# Side-chain changes in a minibinder against a bacterial glyoxalase superfamily protein

The binder covers an exposed β-strand edge, the adjoining sheet face and nearby loops on its target, a bacterial protein of the glyoxalase/bleomycin resistance protein/dioxygenase superfamily. All structures and binding effects described here are computed and would have to be confirmed by experiment.

Target sequence: MQAHLRIARPVSDLSRVESMYCAALSLIVLAKFQDHQGFDGLMLGRSGMDYHFEFTQCREHPVAPTPTREDLLVFYAPDRVEWQSTCDRLAESGFVCVASLNPYWDVSGKTFEDHDGYRIVLQNSAWPS

Starting sequence of the 72-residue minibinder: RDEIEAVVARDPRVYLVEMRPKTNPLMEDAPGGVYYEVRVEYRDKDGKKALLIALAPYLEIYLREVLRYADQ

The predicted pose of the binder on its target:
């Protein structure tokens, strides 16, 4: 299957997510929607990428994010300079570098957690390697 | 700009509210690094007013998506 990936996640603070994810992953705001059947939404991405994020918040009944520590998005950045730069931006934008629950992910990468508990792993390797 | 107005005019439930220029070094495909941010109001399937704010190249895509429920 060749397909475009939408990563859809409820969040507690749309503006905070916008600033953090745009700065950390070099994304732009593609679109926002407000009060669509009680939901606000934020779409982050870039032209030519095979994925984008959709972050949402329900105005009346906010969904509490409950990711497990094993719910991961893994990015493979084989270039050491780009990997290090992205790690720095993740930390500077408000992600916290944490030990991964599965130590496999700490061998060649770092795990970052946002304020809602969503985790990004940034591997300094190609896939496949 | 006329293409944006044409997209909006296709559906009477949609109103163009505003277009603002946006600059961002990551917006590689625009002349001079400028895209327009387009703000439209529309009615959802329940008749309630909602707002879509999109970069111009993405307006038609996301507008079609949010209006799909109104056609069903």
């Amino acid at each position: 299957m060749q397909a475009h990936l939408r990563i859809a996640r409820p969040v507690s603070d749309l503006s905070r997510v916008e600033s953090m994810y745009c700065a950390a992953l070099s994304l732009i705001v593609l679109a926002k929607f407000q009060d669509h059947q009680g939901f606000d939404g934020l779409m982050l991405g870039r032209s030519g990428m095979d994925y984008h994020f959709e972050f949402t918040q329900c105005r009346e009944h906010p969904v509490a994010p409950t990711p497990t520590r094993e719910d991961l998005l893994v990015f493979y950045a084989p270039d050491r300079v780009e990997w290090q730069s992205t790690c720095d931006r993740l930390a500077e934008s408000g992600f916290v570098c944490v030990a991964s629950l599965n130590p496999y992910w700490d061998v060649s990468g770092k795990t970052f957690e946002d304020h809602d508990g969503y985790r990004i792993v940034l591997q300094n390797s190609a896939w496949p390697s | 700009r006329d293409e944006i107005e044409a997209v909006v005019a296709r559906d009477p439930r949609v109103y163009l509210v505003e277009m603002r220029p946006k600059t961002n070094p990551l917006m590689e495909d625009a002349p001079g690094g400028v895209y327009y941010e387009v703000r439209v109001e529309y009615r959802d399937k329940d008749g309630k007013k909602a707002l879509l704010i999109a970069l111009a190249p993405y307006l038609e895509i996301y507008l079609r998506e949010v209006l799909r429920y109104a056609d069903q």

The binder's third strand pairs with the target edge, with backbone hydrogen bonds from Leu51, Ile53 and Leu55 to target Gln34, Lys32 and Leu30, respectively. Its second helix lies across the sheet, its second strand reaches target His36 and Gln37, and a loop sits beside target Ile28 and Arg46. Each candidate is compared with the parent sequence, meaning the best design up to that point. All changes are in the binder.

## A50F and A54Q

Combining A50F and A54Q gives a large predicted loss. In the parent's third strand, Ala54 rests against target Ala31, while Ala50 only grazes target Gln34, Asp35 and His36. The candidate cannot be placed reliably on the target. Glutamine may be too bulky for the space beside Ala31, but the effects of the two changes cannot be separated.

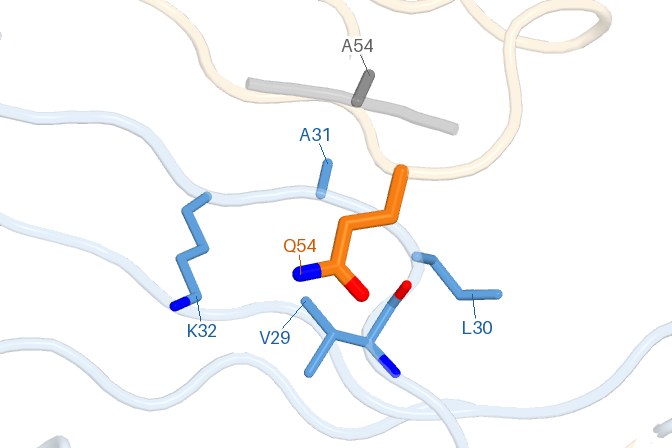
A54Q is overlaid on the parent's pose, with the old side chain gray, the new one orange and target Val29, Leu30, Ala31 and Lys32 blue. Only one of the repeated predictions is pictured each time, with dashes for its possible hydrogen bonds; only those that persist from model to model count as bonds in the text.

## I53R

The I53R candidate ranks far lower than the parent sequence. Binder Ile53 lies in the middle of the paired strand, where its backbone bonds to target Lys32, and with arginine no dependable binding mode emerges. Arginine has the same backbone groups, so the cause may be removal of a hydrophobic, β-branched side chain that favors strand geometry.

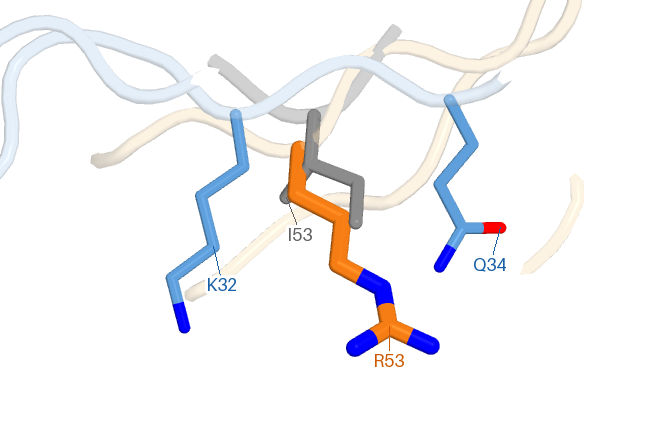
I53R is shown beside target Lys32 and Gln34.

## I53E

I53E is computed to be strongly unfavorable. Glutamate could in principle complement target Lys32, the backbone partner of binder Ile53, yet the arrangement of the complex again becomes uncertain. Since both charges fare badly, loss of isoleucine's shape and hydrophobicity is a likelier explanation than simple repulsion.

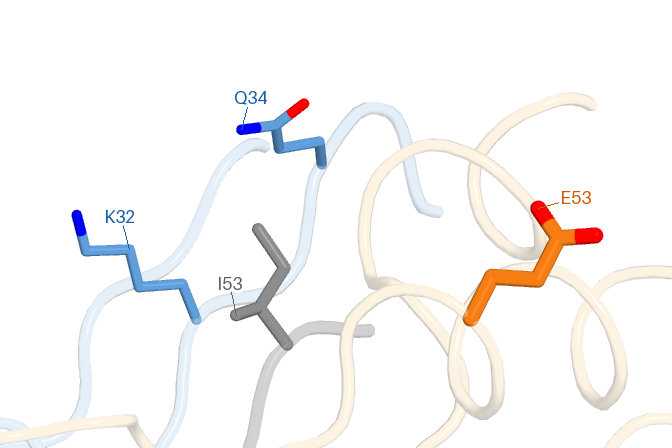
I53E is overlaid on the parent's pose near target Lys32 and Gln34.

## E28Q

With E28Q, the ranking is essentially unchanged. Glu28 in the binder loop forms a salt bridge with target Arg46, whereas the neutral glutamine makes no persistent target contact. The bridge appears to contribute little, as is common for ion pairs that compete with water. The parent sequence keeps glutamate.

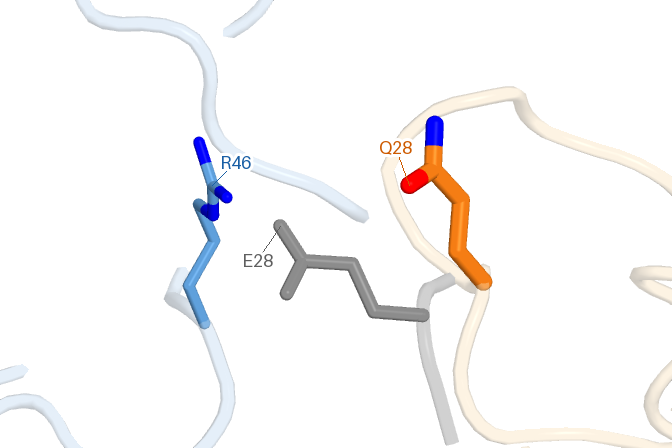
E28Q is shown with target Arg46.

## Y42S

Y42S produces a predicted loss. On the binder's second strand, Tyr42 both hydrogen-bonds to target His36 and lies against it. Serine retains a hydroxyl but seems too short to reach, and both interactions disappear. Binder Val66 gains contact with His36, evidently without making up for the tyrosine.

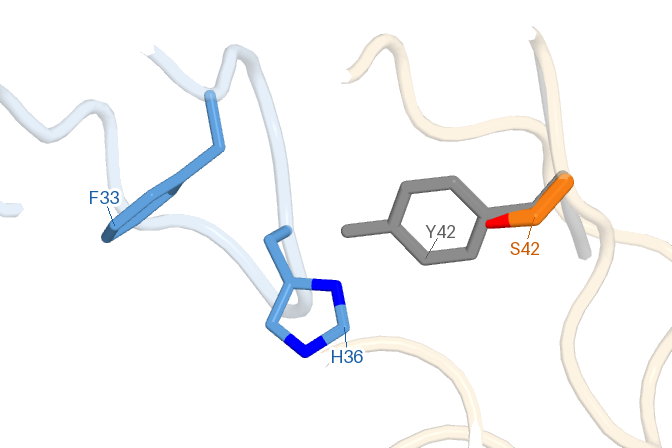
Y42S is shown near target Phe33 and His36.

## L52H

A large predicted loss follows from L52H. Leu52, on the binder's third strand, makes only marginal contact with target Ala31, Lys32 and Phe33, yet histidine leaves the complex without a well-defined arrangement. Those light contacts do not explain the size of the effect; leucine may help support the binder's own fold.

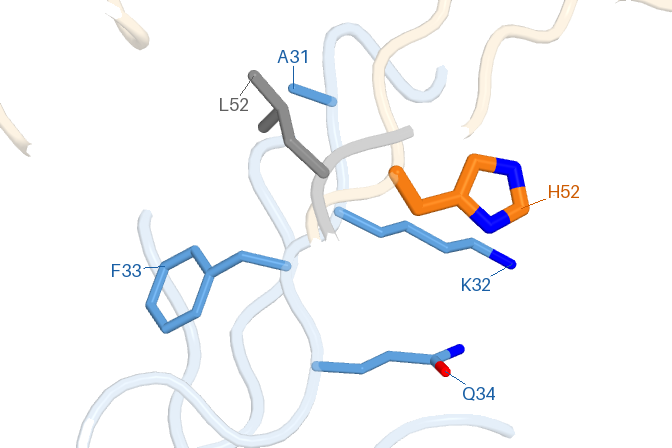
L52H is overlaid on the parent's pose alongside target Ala31, Lys32, Phe33 and Gln34.

## L55P and V66M

The candidate carrying L55P and V66M ranks higher and becomes the parent sequence. Proline has no amide hydrogen, and binder position 55 trades its backbone hydrogen bond with target Leu30 for packing against that residue. On the second helix, Val66 scarcely reaches target His36, while the longer Met66 lies against both Phe33 and His36.

Binder Ala50, Tyr58 and Tyr62 also gain contact with target His36, Ile28 and Leu30, respectively. Broader packing plausibly outweighs the missing bond, although this comparison cannot credit either change alone.

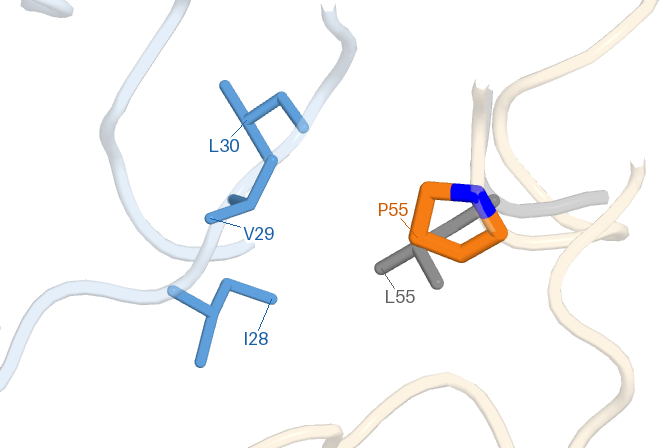
L55P is shown with target Ile28, Val29 and Leu30.

## N24L

N24L is computed to be highly unfavorable. In the binder loop, leucine settles against target Ile28, which Asn24 only brushes, and binder Asp44 and Tyr69 gain contact with target Gln37 and His36, respectively. However, binder Leu26 loses its packing with target Arg46, as does binder Tyr58 with Ile28. The added hydrophobic contact may come at the cost of a loop shape that asparagine supports.

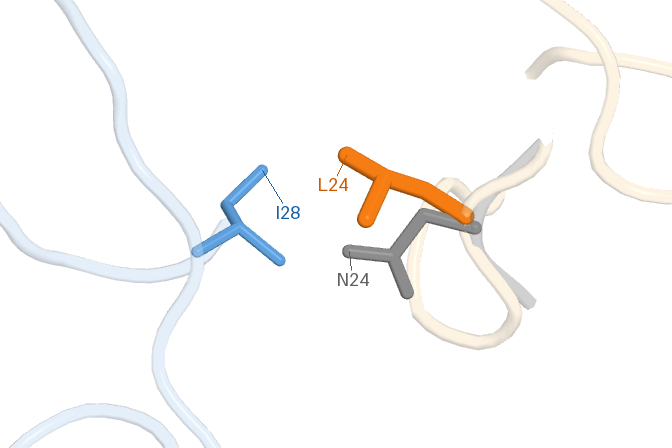
N24L is shown next to target Ile28.

## N24S and I53V

Together, N24S and I53V rank lower than the parent sequence. Binder Ser24 remains at the fringe of target Ile28, and Val53 preserves the backbone bond to target Lys32, but binder Ala50 loses contact with target His36. The contacts at the changed positions do not explain the result, and either shorter side chain could be responsible.

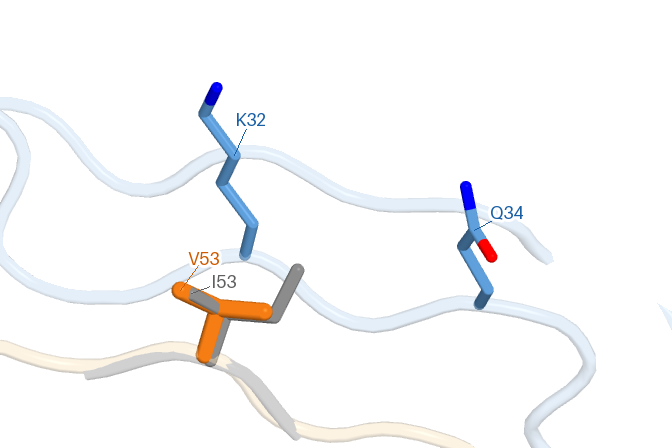
I53V is shown beside target Lys32 and Gln34.

## M27V and P55L

Pairing M27V with the reversion P55L leads to a predicted loss. Binder loop position 27 contacts target Ile28 with either side chain. Leu55 restores the backbone bond to target Leu30 and lies along Ile28, Val29 and Leu30. Elsewhere, binder Asp29 loses its hydrogen bond to target Ser47, and binder Tyr58 and Tyr62 lose contact with target Ile28 and Leu30, respectively. Proline may help seat the neighboring helix, though M27V could also contribute.

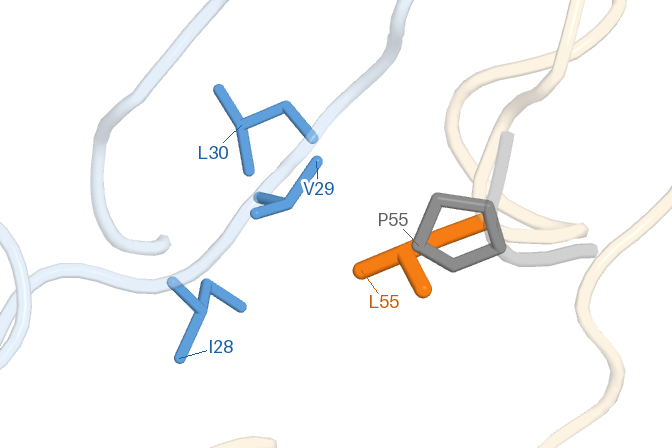
P55L is shown with target Ile28, Val29 and Leu30.

## D44L

D44L yields a predicted gain and is carried forward. Asp44, on the binder's second strand, has only a glancing contact with target Gln37 in the parent, whereas leucine rests against target His36. A backbone hydrogen bond between binder Tyr69 and target Gln37 is lost. Nonpolar cover for the histidine ring appears to be worth more than that bond.

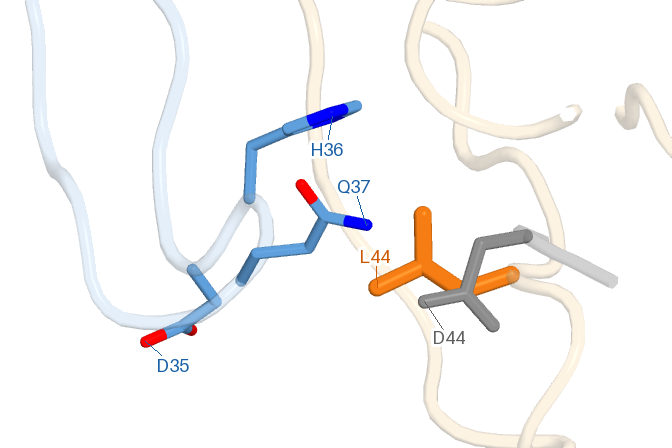
D44L is shown near target Asp35, His36 and Gln37.

## L26A and A50K

The combination of L26A and A50K ranks far lower. Binder Leu26 nestles among target Ser26, Ile28 and Arg46, and alanine keeps only a trace of this contact. On the third strand, Lys50 replaces alanine's packing against target His36 with a hydrogen bond to the backbone of target Asp35. Lost packing at either site could account for the result.

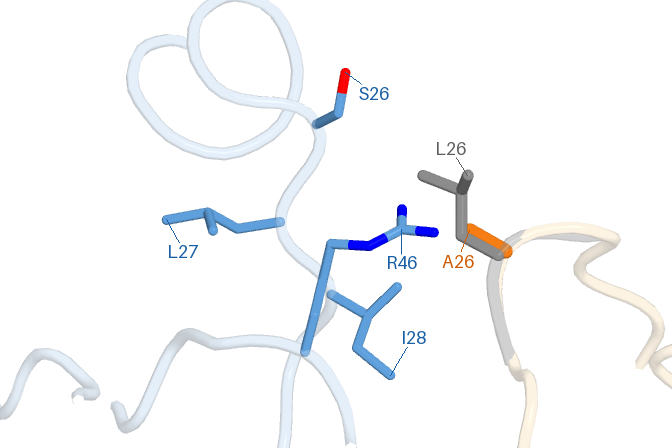
L26A is shown among target Ser26, Leu27, Ile28 and Arg46.

## Y62F

Y62F is computed to be about neutral and is not retained. At this position on the binder's second helix, phenylalanine covers target Leu30, Ala31 and Met43 just as tyrosine does. The aromatic ring therefore seems sufficient for this hydrophobic patch, with little contribution from the hydroxyl.

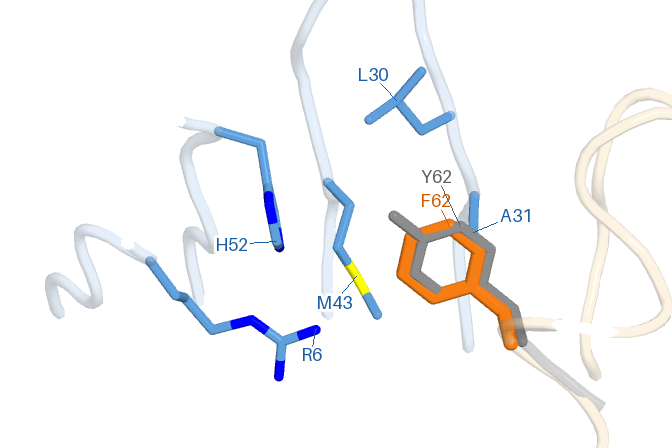
Y62F is shown with target Arg6, Leu30, Ala31, Met43 and His52.

## E65Y

The E65Y candidate ranks about level with the parent sequence, which stays as it is. Glu65 on the binder's second helix forms a salt bridge with target Arg6; tyrosine instead hydrogen-bonds to Arg6 and contacts target Met43. Binder Leu44 and Ile53 gain packing with target Gln37 and Lys32, respectively, while binder Pro55 loses it with target Leu30. These exchanges appear to cancel.

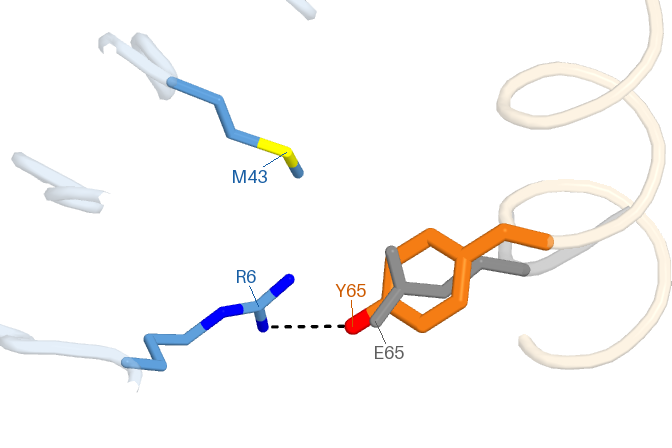
E65Y is shown beside target Arg6 and Met43.

## Y69R

Y69R is computed to be favorable and enters the parent sequence. Tyr69 on the binder's second helix only skims target His36 and Gln37. Arginine lies against His36 and forms a salt bridge with target Glu54, while binder Leu44 gains contact with Gln37. The new positive charge is also close to target Arg6, but the added interactions seem to outweigh any repulsion.

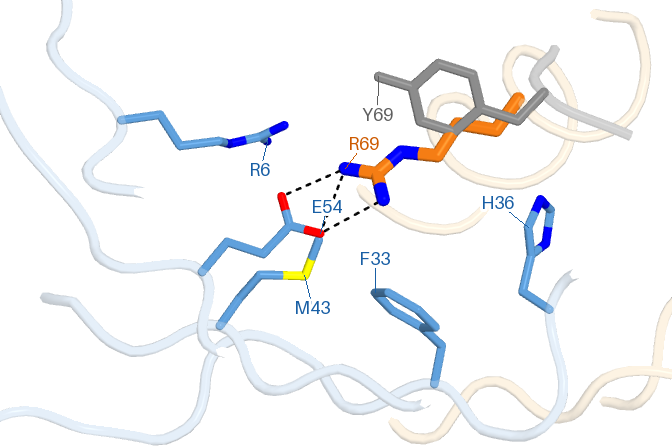
Y69R is shown with target Arg6, Phe33, His36, Met43 and Glu54.

## Y62F and R68E

Introducing Y62F with R68E leaves the ranking about the same, and neither change is kept. Binder Phe62 again preserves the contacts with target Leu30, Ala31 and Met43. Position 68 on the same helix has no lasting target contact as arginine or glutamate, which probably explains why the charge reversal is tolerated.

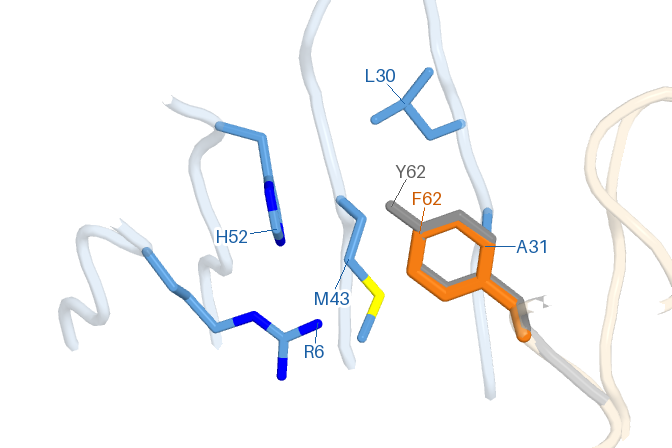
Y62F is shown near target Arg6, Leu30, Ala31, Met43 and His52.

## L52W

L52W brings a large predicted loss. On the binder's third strand, tryptophan presses against target Ala31, Phe33 and Met43, in place of leucine's faint contacts with Ala31, Lys32 and Phe33. Binder Leu44, however, loses contact with target His36. As with histidine here, a rigid ring may fit poorly in a space suited to leucine and disturb the surrounding packing.

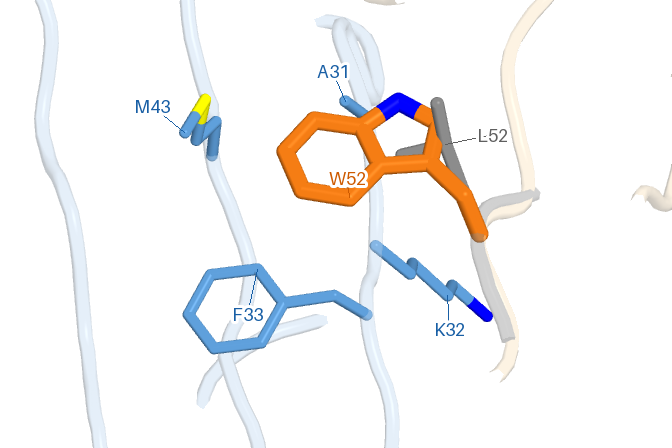
L52W is shown with target Ala31, Lys32, Phe33 and Met43.

## The design with D44L, L55P, V66M and Y69R

The best design of the series carries D44L, L55P, V66M and Y69R. It ranks far higher than the starting sequence, and its interface is predicted with confidence.

Final sequence: RDEIEAVVARDPRVYLVEMRPKTNPLMEDAPGGVYYEVRVEYRLKDGKKALLIAPAPYLEIYLREMLRRADQ

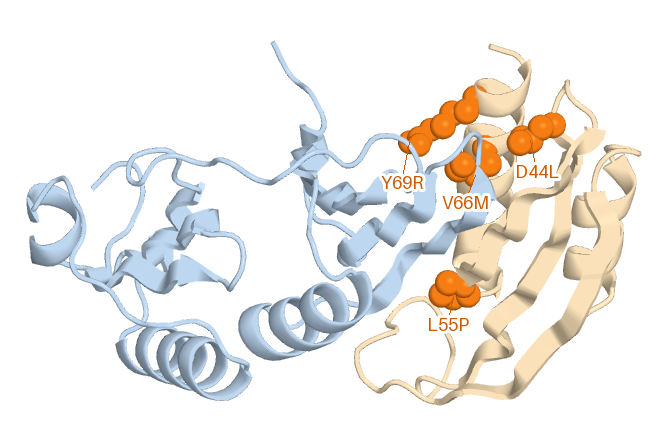
The final complex is shown with the target pale blue, the binder pale orange and the side chains introduced by D44L, L55P, V66M and Y69R as orange spheres.

## What the predictions favor

The predictions favor a binder strand that pairs with target Lys32 and Gln34 through the backbones of Ile53 and Leu51. The highest-ranking designs keep aliphatic Leu52 and Ile53, with small residues at positions 50 and 54 and proline at 55, although those last three positions vary only alongside other changes.

Around target His36, the preferred binder offers the ring and hydroxyl of Tyr42, nonpolar Leu44 and Met66, and a long, positive Arg69 that also reaches target Glu54. An aromatic ring at binder position 62 covers target Leu30, Ala31 and Met43, while binder Leu26 supplies hydrophobic bulk near target Ile28 and Arg46. The salt bridges from binder Glu28 and Glu65 appear replaceable.

Within the binder, the predictions argue against a charge at position 53, a ring at 52, a short side chain at 42 and leucine at 24. They also disfavor A50F with A54Q, and L26A with A50K. Added contact at one position is no guarantee of a predicted gain, particularly when neighboring packing is lost.